Researcher: How does a nanobody hold a surface where acidic side chains lie beside exposed proline, leucine and tyrosine? It has to cover the greasy parts while giving the polar groups partners. The target is an AraC-type DNA-binding domain-containing protein from Bacillota.

Target sequence: MWDYFKPELTKRLSELSVDDSTSARVRSILTELLPSGEFTIDDVAKKLGYSKRTLQRKLSSENSTFQKQLNSTREVLALNYLQNTDMTTSDIAYLLGYQEFNSFLRAFSIWKGMSISEYREKMNK

Starting nanobody: EVQLVESGGGLVQTGDSLRLSCAASGSLSGAYWAAWFRQAPGKQRELVARVTRSGSTQYADFAKVRFTISRDTAKQTVYLQMSSLRPEDTAVYYCAVVKGLLLYWGQGTQVTVSS

Modelled complex:
């Protein structure tokens, strides 16, 4: 059984790109791979038909890194889970591949400029 | 729905080995991944090891050398082989499984490592 994010989330991530950049392709693939737990740079490079080295070079030419694309995709998925599910914030963190809940909290604060608790309260109103 | 029951914990001495088992009531063949987490008193729950559907593994730094995760889908069981145990490994160990985009937890098994 291959459960992954609904097609509309994948489509929304793809539609945010105005070109077919390597960065945009990486983000699209990561929306599928993050919940599977198999989302290393090697996993993504394989899906693109690239070596790891080639993928790194292409991302660098776009002034990006694999880590930046992973963080960007985690942010979009975190917001989608918060908006569309009743998952606990700790379960969201672990599903996004964080090893510790506090690492997710720090990342979220950087992404949104507020705590996840504050963000959830604003969503209710 | 998947129910998870851990076993194999206990009181051991520094340097001992233990094998933790996690029995699932449902099929693991459709699971995205299975993992062991641990939580020491006063600390956050943290990943110990994860194994994916394809057999790829991920380990926390403290576990890379000393611990091995495996799963046996025929027996619906996830294992954590722990060796060279240290007092710092004292914690409740939890089995976790992701299936159908849901995260399922066991109730945990206590591991206590005395000096």
């Amino acid at each position: 059984m291959w459960d992954y994010f609904k097609p509309e989330l994948t489509k929304r991530l793809s539609e945010l790109s105005v070109d077919d950049s390597t960065s945009a392709r990486v983000r699209s693939i990561l929306t599928e791979l993050l919940p599977s737990g198999e989302f290393t740079i090697d996993d993504v490079a394989k899906k693109l038909g690239y070596s790891k080295r080639t993928l790194q070079r292409k991302l660098s030419s776009e002034n990006s890194t694999f880590q930046k694309q992973l963080n960007s995709t985690r942010e979009v998925l975190a917001l989608n889970y918060l908006q569309n599910t009743d998952m606990t914030t700790s379960d969201i963190a672990y599903l996004l591949g964080y090893q510790e809940f506090n690492s997710f909290l720090r990342a979220f604060s950087i992404w949104k400029g507020m705590s996840i608790s504050e963000y959830r309260e604003k969503m209710n109103k | 729905e998947v129910q998870l029951v851990e076993s194999g914990g206990g009181l051991v001495q520094t340097g001992d080995s233990l094998r933790l088992s996690c029995a699932a009531s449902g099929s693991l063949s459709g699971a995205y991944w299975a993992a062991w987490f641990r939580q020491a008193p006063g600390k956050q729950r943290e990943l110990v090891a994860r194994v994916t559907r394809s057999g790829s593994t991920q380990y926390a730094d403290f576990a890379k050398v000393r611990f091995t995760i495996s799963r046996d889908t025929a027996k619906q069981t996830v294992y954590l082989q722990m060796s060279s145990l240290r007092p710092e490994d004292t914690a409740v160990y939890y089995c976790a499984v992701v299936k159908g985009l849901l995260l399922y937890w066991g109730q945990g098994t206590q591991v206590t490592v005395s000096s």

Modeller: All the structures and outcomes here are model predictions, so experiments might show something different. Numbering runs sequentially along each chain and follows no antibody scheme. Each variant is made from the running best and compared with it.

Researcher: Take Q58L. The binder's Gln58, in CDR2, only grazes the target's Gln99.

Modeller: Predicted affinity is far lower, and the variant has no reliable docked arrangement. Leucine may be a poor substitute for a polar amide here, but so faint a contact doesn't explain the size of the loss.

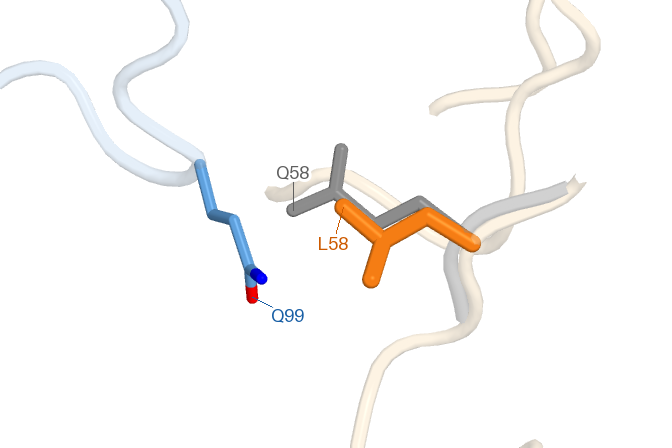
Q58L is laid onto the earlier pose near the target's Gln99, with the old side chain gray, the new one orange and target residues blue. Each close-up shows one of several predicted models, with close polar atoms joined by dashes; the text counts only contacts that most of the models share.

Researcher: What about Y32W? Tyr32, in CDR1, rests against the target's Pro35 and Ser36.

Modeller: The modelled interface deteriorates sharply, leaving the nanobody's placement uncertain. Tryptophan's double ring probably needs more room than this spot offers.

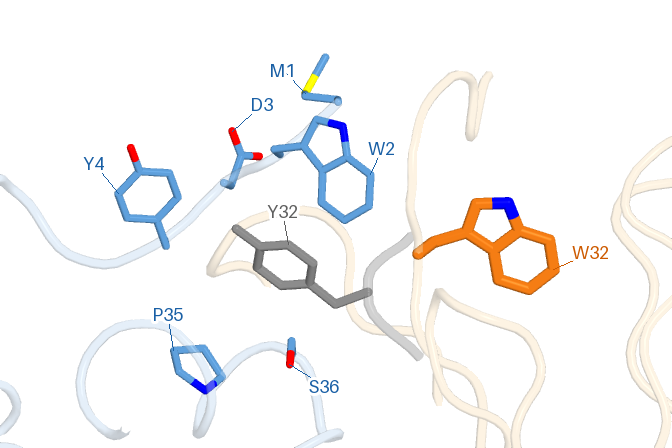
Y32W is laid onto the earlier pose, with the target's Pro35, Ser36 and Met1 through Tyr4.

Researcher: And G30E+L102R? Neither Gly30 in CDR1 nor Leu102 in CDR3 keeps a consistent contact with the target.

Modeller: The pair is predicted to boost binding and enters the running best. Neither new residue makes a lasting contact, so contacts don't explain the gain, and neither mutation can be credited alone.

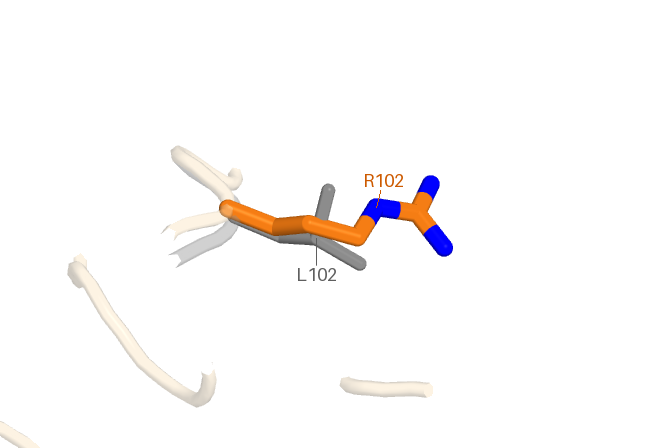
L102R is shown, with no target residue close enough to draw.

Researcher: Next is W33Y. Trp33, in CDR1, hydrogen-bonds to the backbone of the target's Pro35 and leans on Ser36.

Modeller: This variant is predicted to bind far more weakly, with no dependable pose. Tyrosine is also aromatic and can donate a hydrogen bond, but its hydroxyl probably cannot stand in for the indole NH while keeping the same fit.

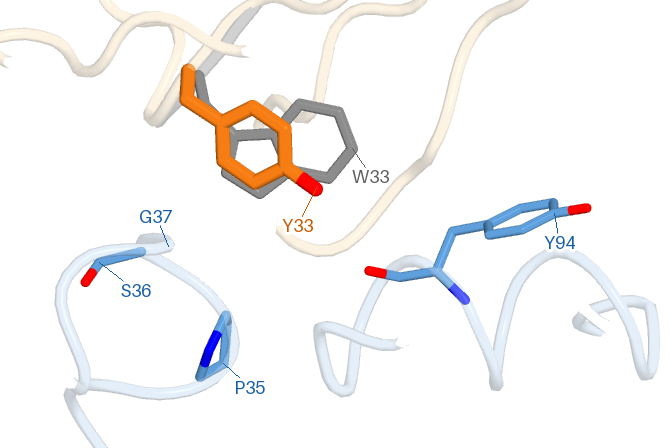
W33Y is laid onto the earlier pose, with the target's Pro35, Ser36, Gly37 and Tyr94.

Researcher: How does L103S fare? Leu103, in CDR3, lies against the target's Asp91 and Tyr94.

Modeller: It is predicted to be very harmful. The complex no longer settles into a convincing arrangement, plausibly because serine is too small and polar to cover the tyrosine ring.

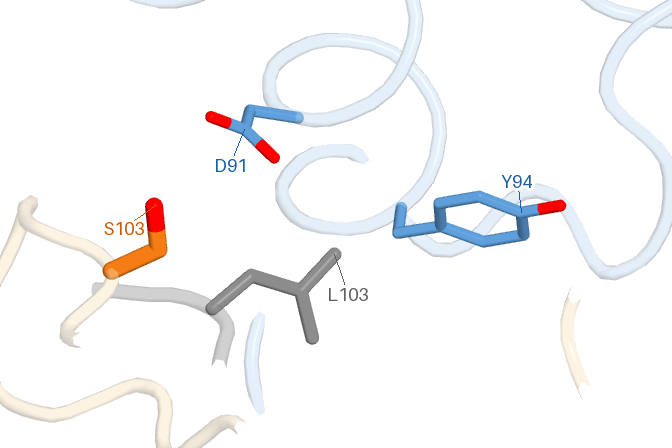
L103S is shown with the target's Asp91 and Tyr94.

Researcher: Then L103R, which puts a positive charge where that leucine meets Asp91 and Tyr94?

Modeller: Here too, predicted affinity is much lower, and the pose is uncertain. A nearby acid doesn't guarantee a useful salt bridge. Together with serine, this suggests the position needs leucine's compact hydrophobic bulk.

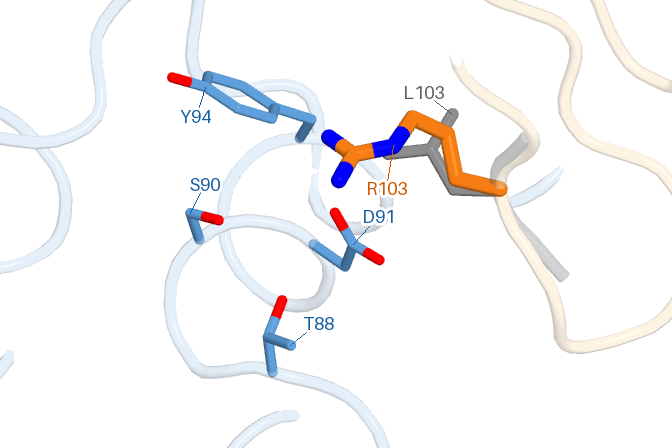
L103R is laid onto the earlier pose, with the target's Thr88, Ser90, Asp91 and Tyr94.

Researcher: What does Y32N do? It replaces the ring lying on the target's Pro35 and Ser36 with a small amide.

Modeller: The modelled interface improves, and Asn32 joins the running best. It hydrogen-bonds to the backbone of Pro35, while the binder's Ser56 gains contact with the target's Glu38. A short side chain that reaches the backbone seems to suit this spot better than a ring.

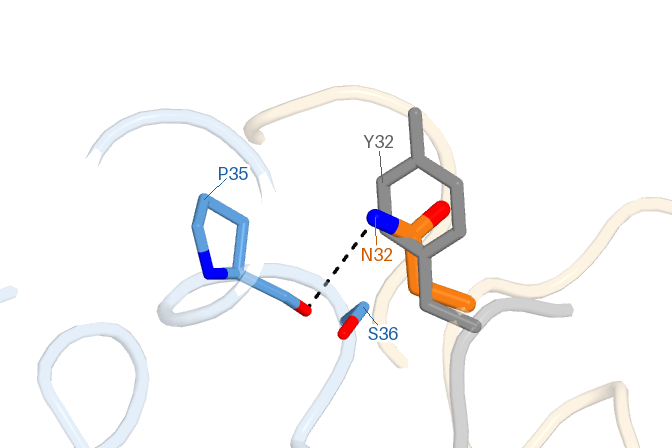
Y32N is shown with the target's Pro35 and Ser36.

Researcher: Consider T52K. Thr52, in CDR2, fits against the target's Gly37 and Glu38 and hydrogen-bonds to that glutamate.

Modeller: The mutation is predicted to diminish binding greatly. Lys52 still touches both residues and hydrogen-bonds to the Gly37 backbone, but the bond from this position to Glu38 disappears, as does the binder's Ser56 contact. Lysine is probably too long to engage the carboxylate where threonine does.

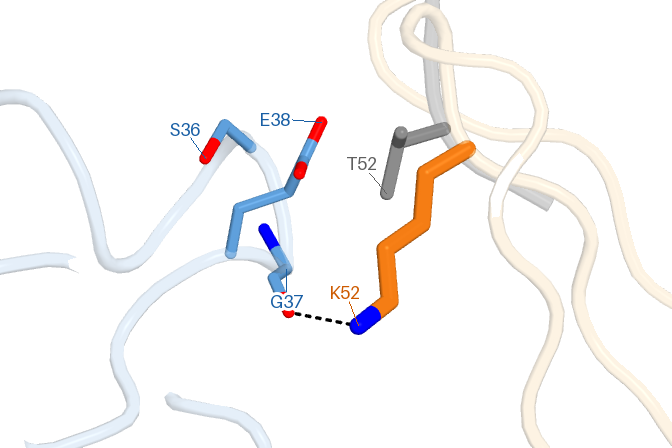
T52K is shown with the target's Ser36, Gly37 and Glu38.

Researcher: And Q58K+R102L? Gln58 now brushes the target's Gly37 and Gln99, while Arg102 has no persistent partner.

Modeller: Predicted affinity is far lower, and no trustworthy pose emerges. The earlier Q58L result makes the loss of glutamine a suspect, but restoring Leu102 could contribute too.

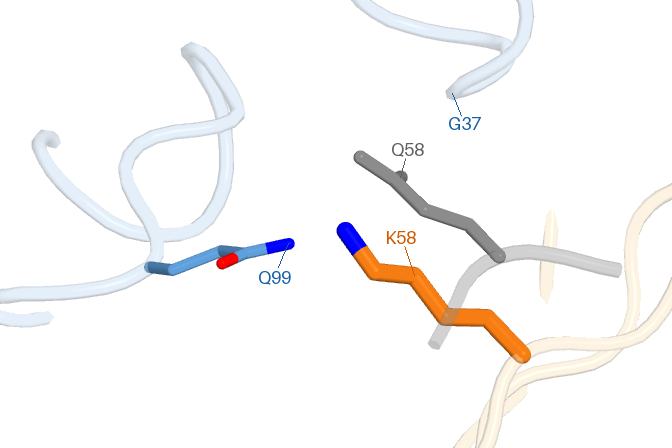
Q58K is shown with the target's Gly37 and Gln99.

Researcher: What about L101V? Leu101, in CDR3, touches the target's Pro35.

Modeller: It is predicted to be harmless, with no clear gain, so Leu101 stays. Valine contacts the target's Trp2 and Leu95 instead. The area seems to offer a hydrophobic side chain alternative places to rest.

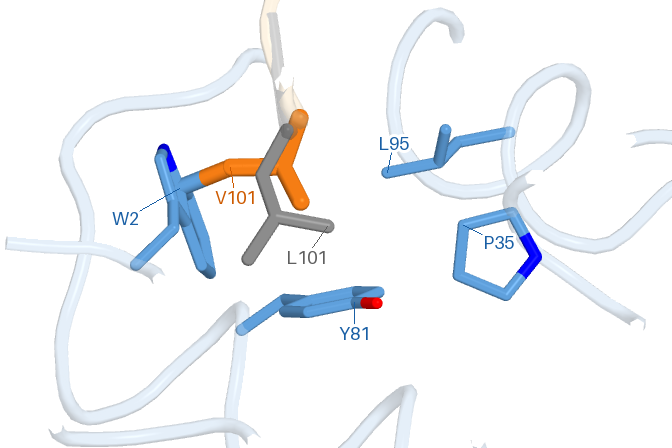
L101V is shown with the target's Trp2, Pro35, Tyr81 and Leu95.

Researcher: Next, N32H, at the asparagine that hydrogen-bonds to the target's Pro35 backbone.

Modeller: That variant is predicted to bind more weakly. Histidine lies against Pro35 and Ser36, as tyrosine did, and loses the hydrogen bond. This supports the inference that asparagine's size and bonding geometry matter, so it stays.

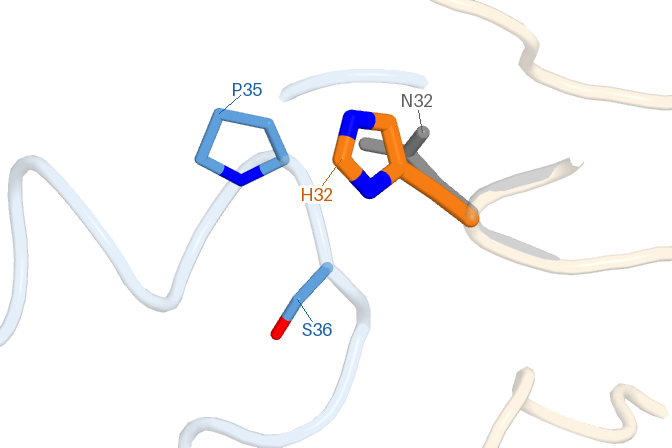
N32H is shown with the target's Pro35 and Ser36.

Researcher: How about S54N+S56T in CDR2? Ser54 hydrogen-bonds to the target's Glu38, and Ser56 sits against it.

Modeller: Predicted affinity is about the same, and both serines are retained. Asn54 keeps the hydrogen bond and adds some packing, while Thr56 maintains the contact. These modest polar replacements apparently do the same job.

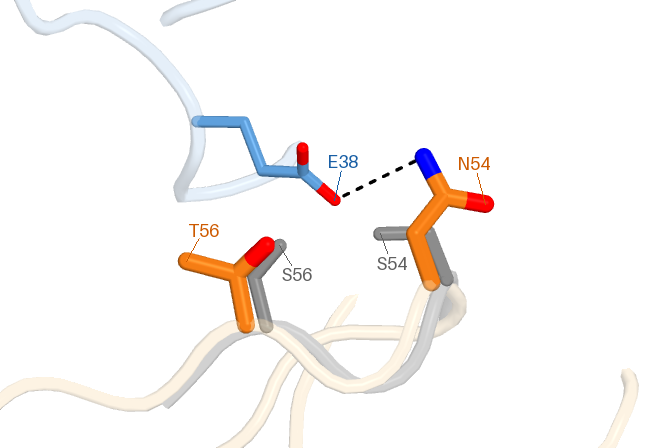
S54N+S56T is shown with the target's Glu38.

Researcher: And S56R+L101F? Ser56 adjoins the target's Glu38, and Leu101 meets Pro35.

Modeller: The modelled interface is essentially no better or worse, so the pair isn't carried forward. Arg56 forms salt bridges with the target's Glu38 and Asp43, and Phe101 stays on Pro35. However, the binder's Gln44 loses its hydrogen bond and packing with the target's Glu100. The changes may offset each other, or exposed salt bridges may simply be worth little.

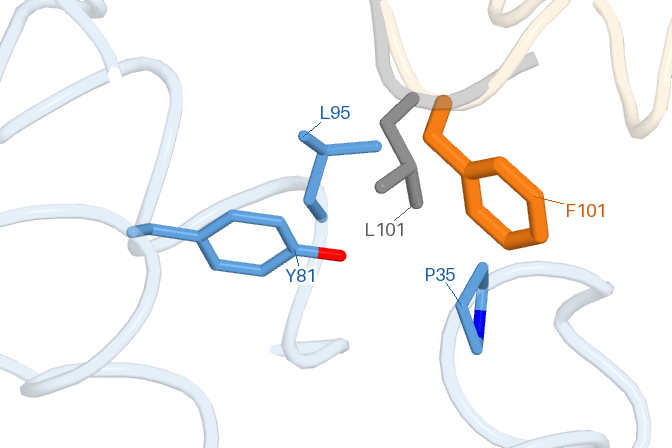
L101F is shown with the target's Pro35, Tyr81 and Leu95.

Researcher: What happens with R50N? Arg50, in CDR2, lightly touches the target's Gly37, Phe39, Tyr94 and Gly97.

Modeller: Binding is predicted to be much weaker, and the docking becomes unreliable. Arginine may fill space that asparagine cannot reach, or offset the acidic surroundings, though its slight contacts don't establish either explanation.

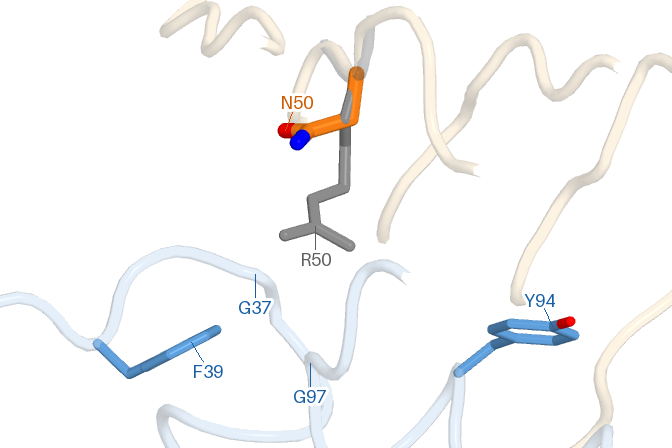
R50N is laid onto the earlier pose, with the target's Gly37, Phe39, Tyr94 and Gly97.

Researcher: Then S56G, removing the side chain beside the target's Glu38?

Modeller: Predicted binding hardly changes, and Ser56 remains in the running best. Glycine only skims Glu38, and the binder's Leu101 picks up the target's Trp2. With the threonine and arginine variants, this suggests that position 56 is permissive.

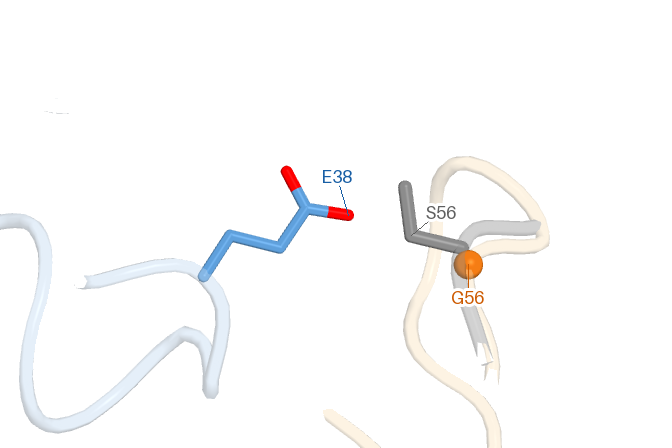
S56G is shown with the target's Glu38.

Researcher: And V98A? Val98, in CDR3, presses against the target's Leu95.

Modeller: It is predicted to be helpful and is carried forward. Alanine makes only light contact with Leu95, but the binder's Trp33 now lies against that leucine. Trimming the valine probably lets the larger neighbour settle onto the hydrophobic surface.

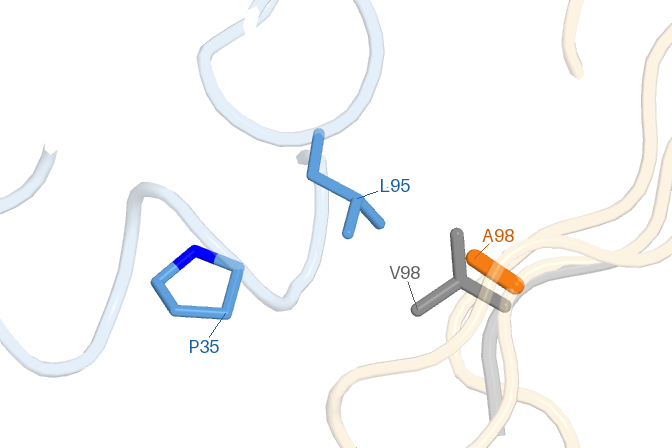
V98A is shown with the target's Pro35 and Leu95.

Researcher: Which design comes out best overall?

Modeller: The one carrying G30E+Y32N+V98A+L102R, which is predicted to bind far more tightly than the start and has a confidently modelled interface.

Final nanobody: EVQLVESGGGLVQTGDSLRLSCAASGSLSEANWAAWFRQAPGKQRELVARVTRSGSTQYADFAKVRFTISRDTAKQTVYLQMSSLRPEDTAVYYCAVAKGLRLYWGQGTQVTVSS

In this complex, the binder's Arg102 forms a salt bridge with the target's Asp86, although it had no steady partner when introduced. The binder's Leu101 now rests on the target's Tyr81.

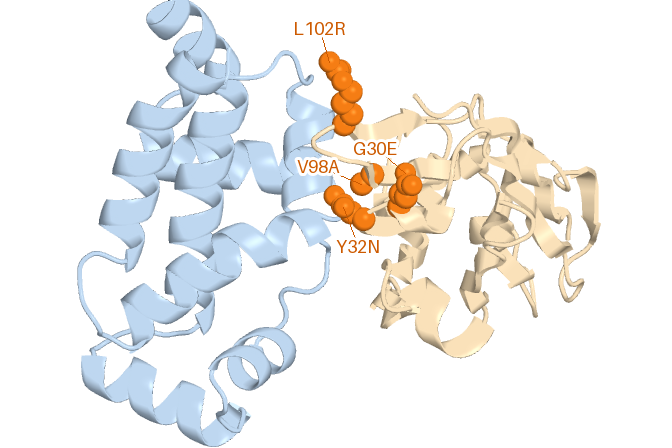
The final complex shows the target in pale blue, the binder in pale orange and the side chains that differ from the start as orange spheres.

Researcher: So what does this target want from a binder?

Modeller: The predictions favor hydrophobic cover for the target's Tyr94 and Leu95, with well-placed hydrogen bonds around them. The binder's Leu103, Phe37 and Trp105 cover Tyr94, and Trp33 reaches Leu95 when position 98 is small. The target's Pro35 backbone suits a short amide at binder position 32, and its Glu38 suits short polar groups at 52 and 54.

The framework contributes too, though it wasn't varied. The binder's Trp105 hydrogen-bonds to the target's Asp91, its Leu47 pairs backbones with the target's Gln99, and its Gln44 bonds to the backbone of the target's Phe101 and Asn102.

The predictions also favor keeping the binder's Arg50 and Gln58 despite their light contacts, and Glu30 and Arg102 as a pair. Position 56 tolerates variety, as does 101 among the hydrophobic residues tried. They argue against rings at 32, tyrosine at 33, serine at 103, and long positive side chains at 52 or 103, even with an acid close by.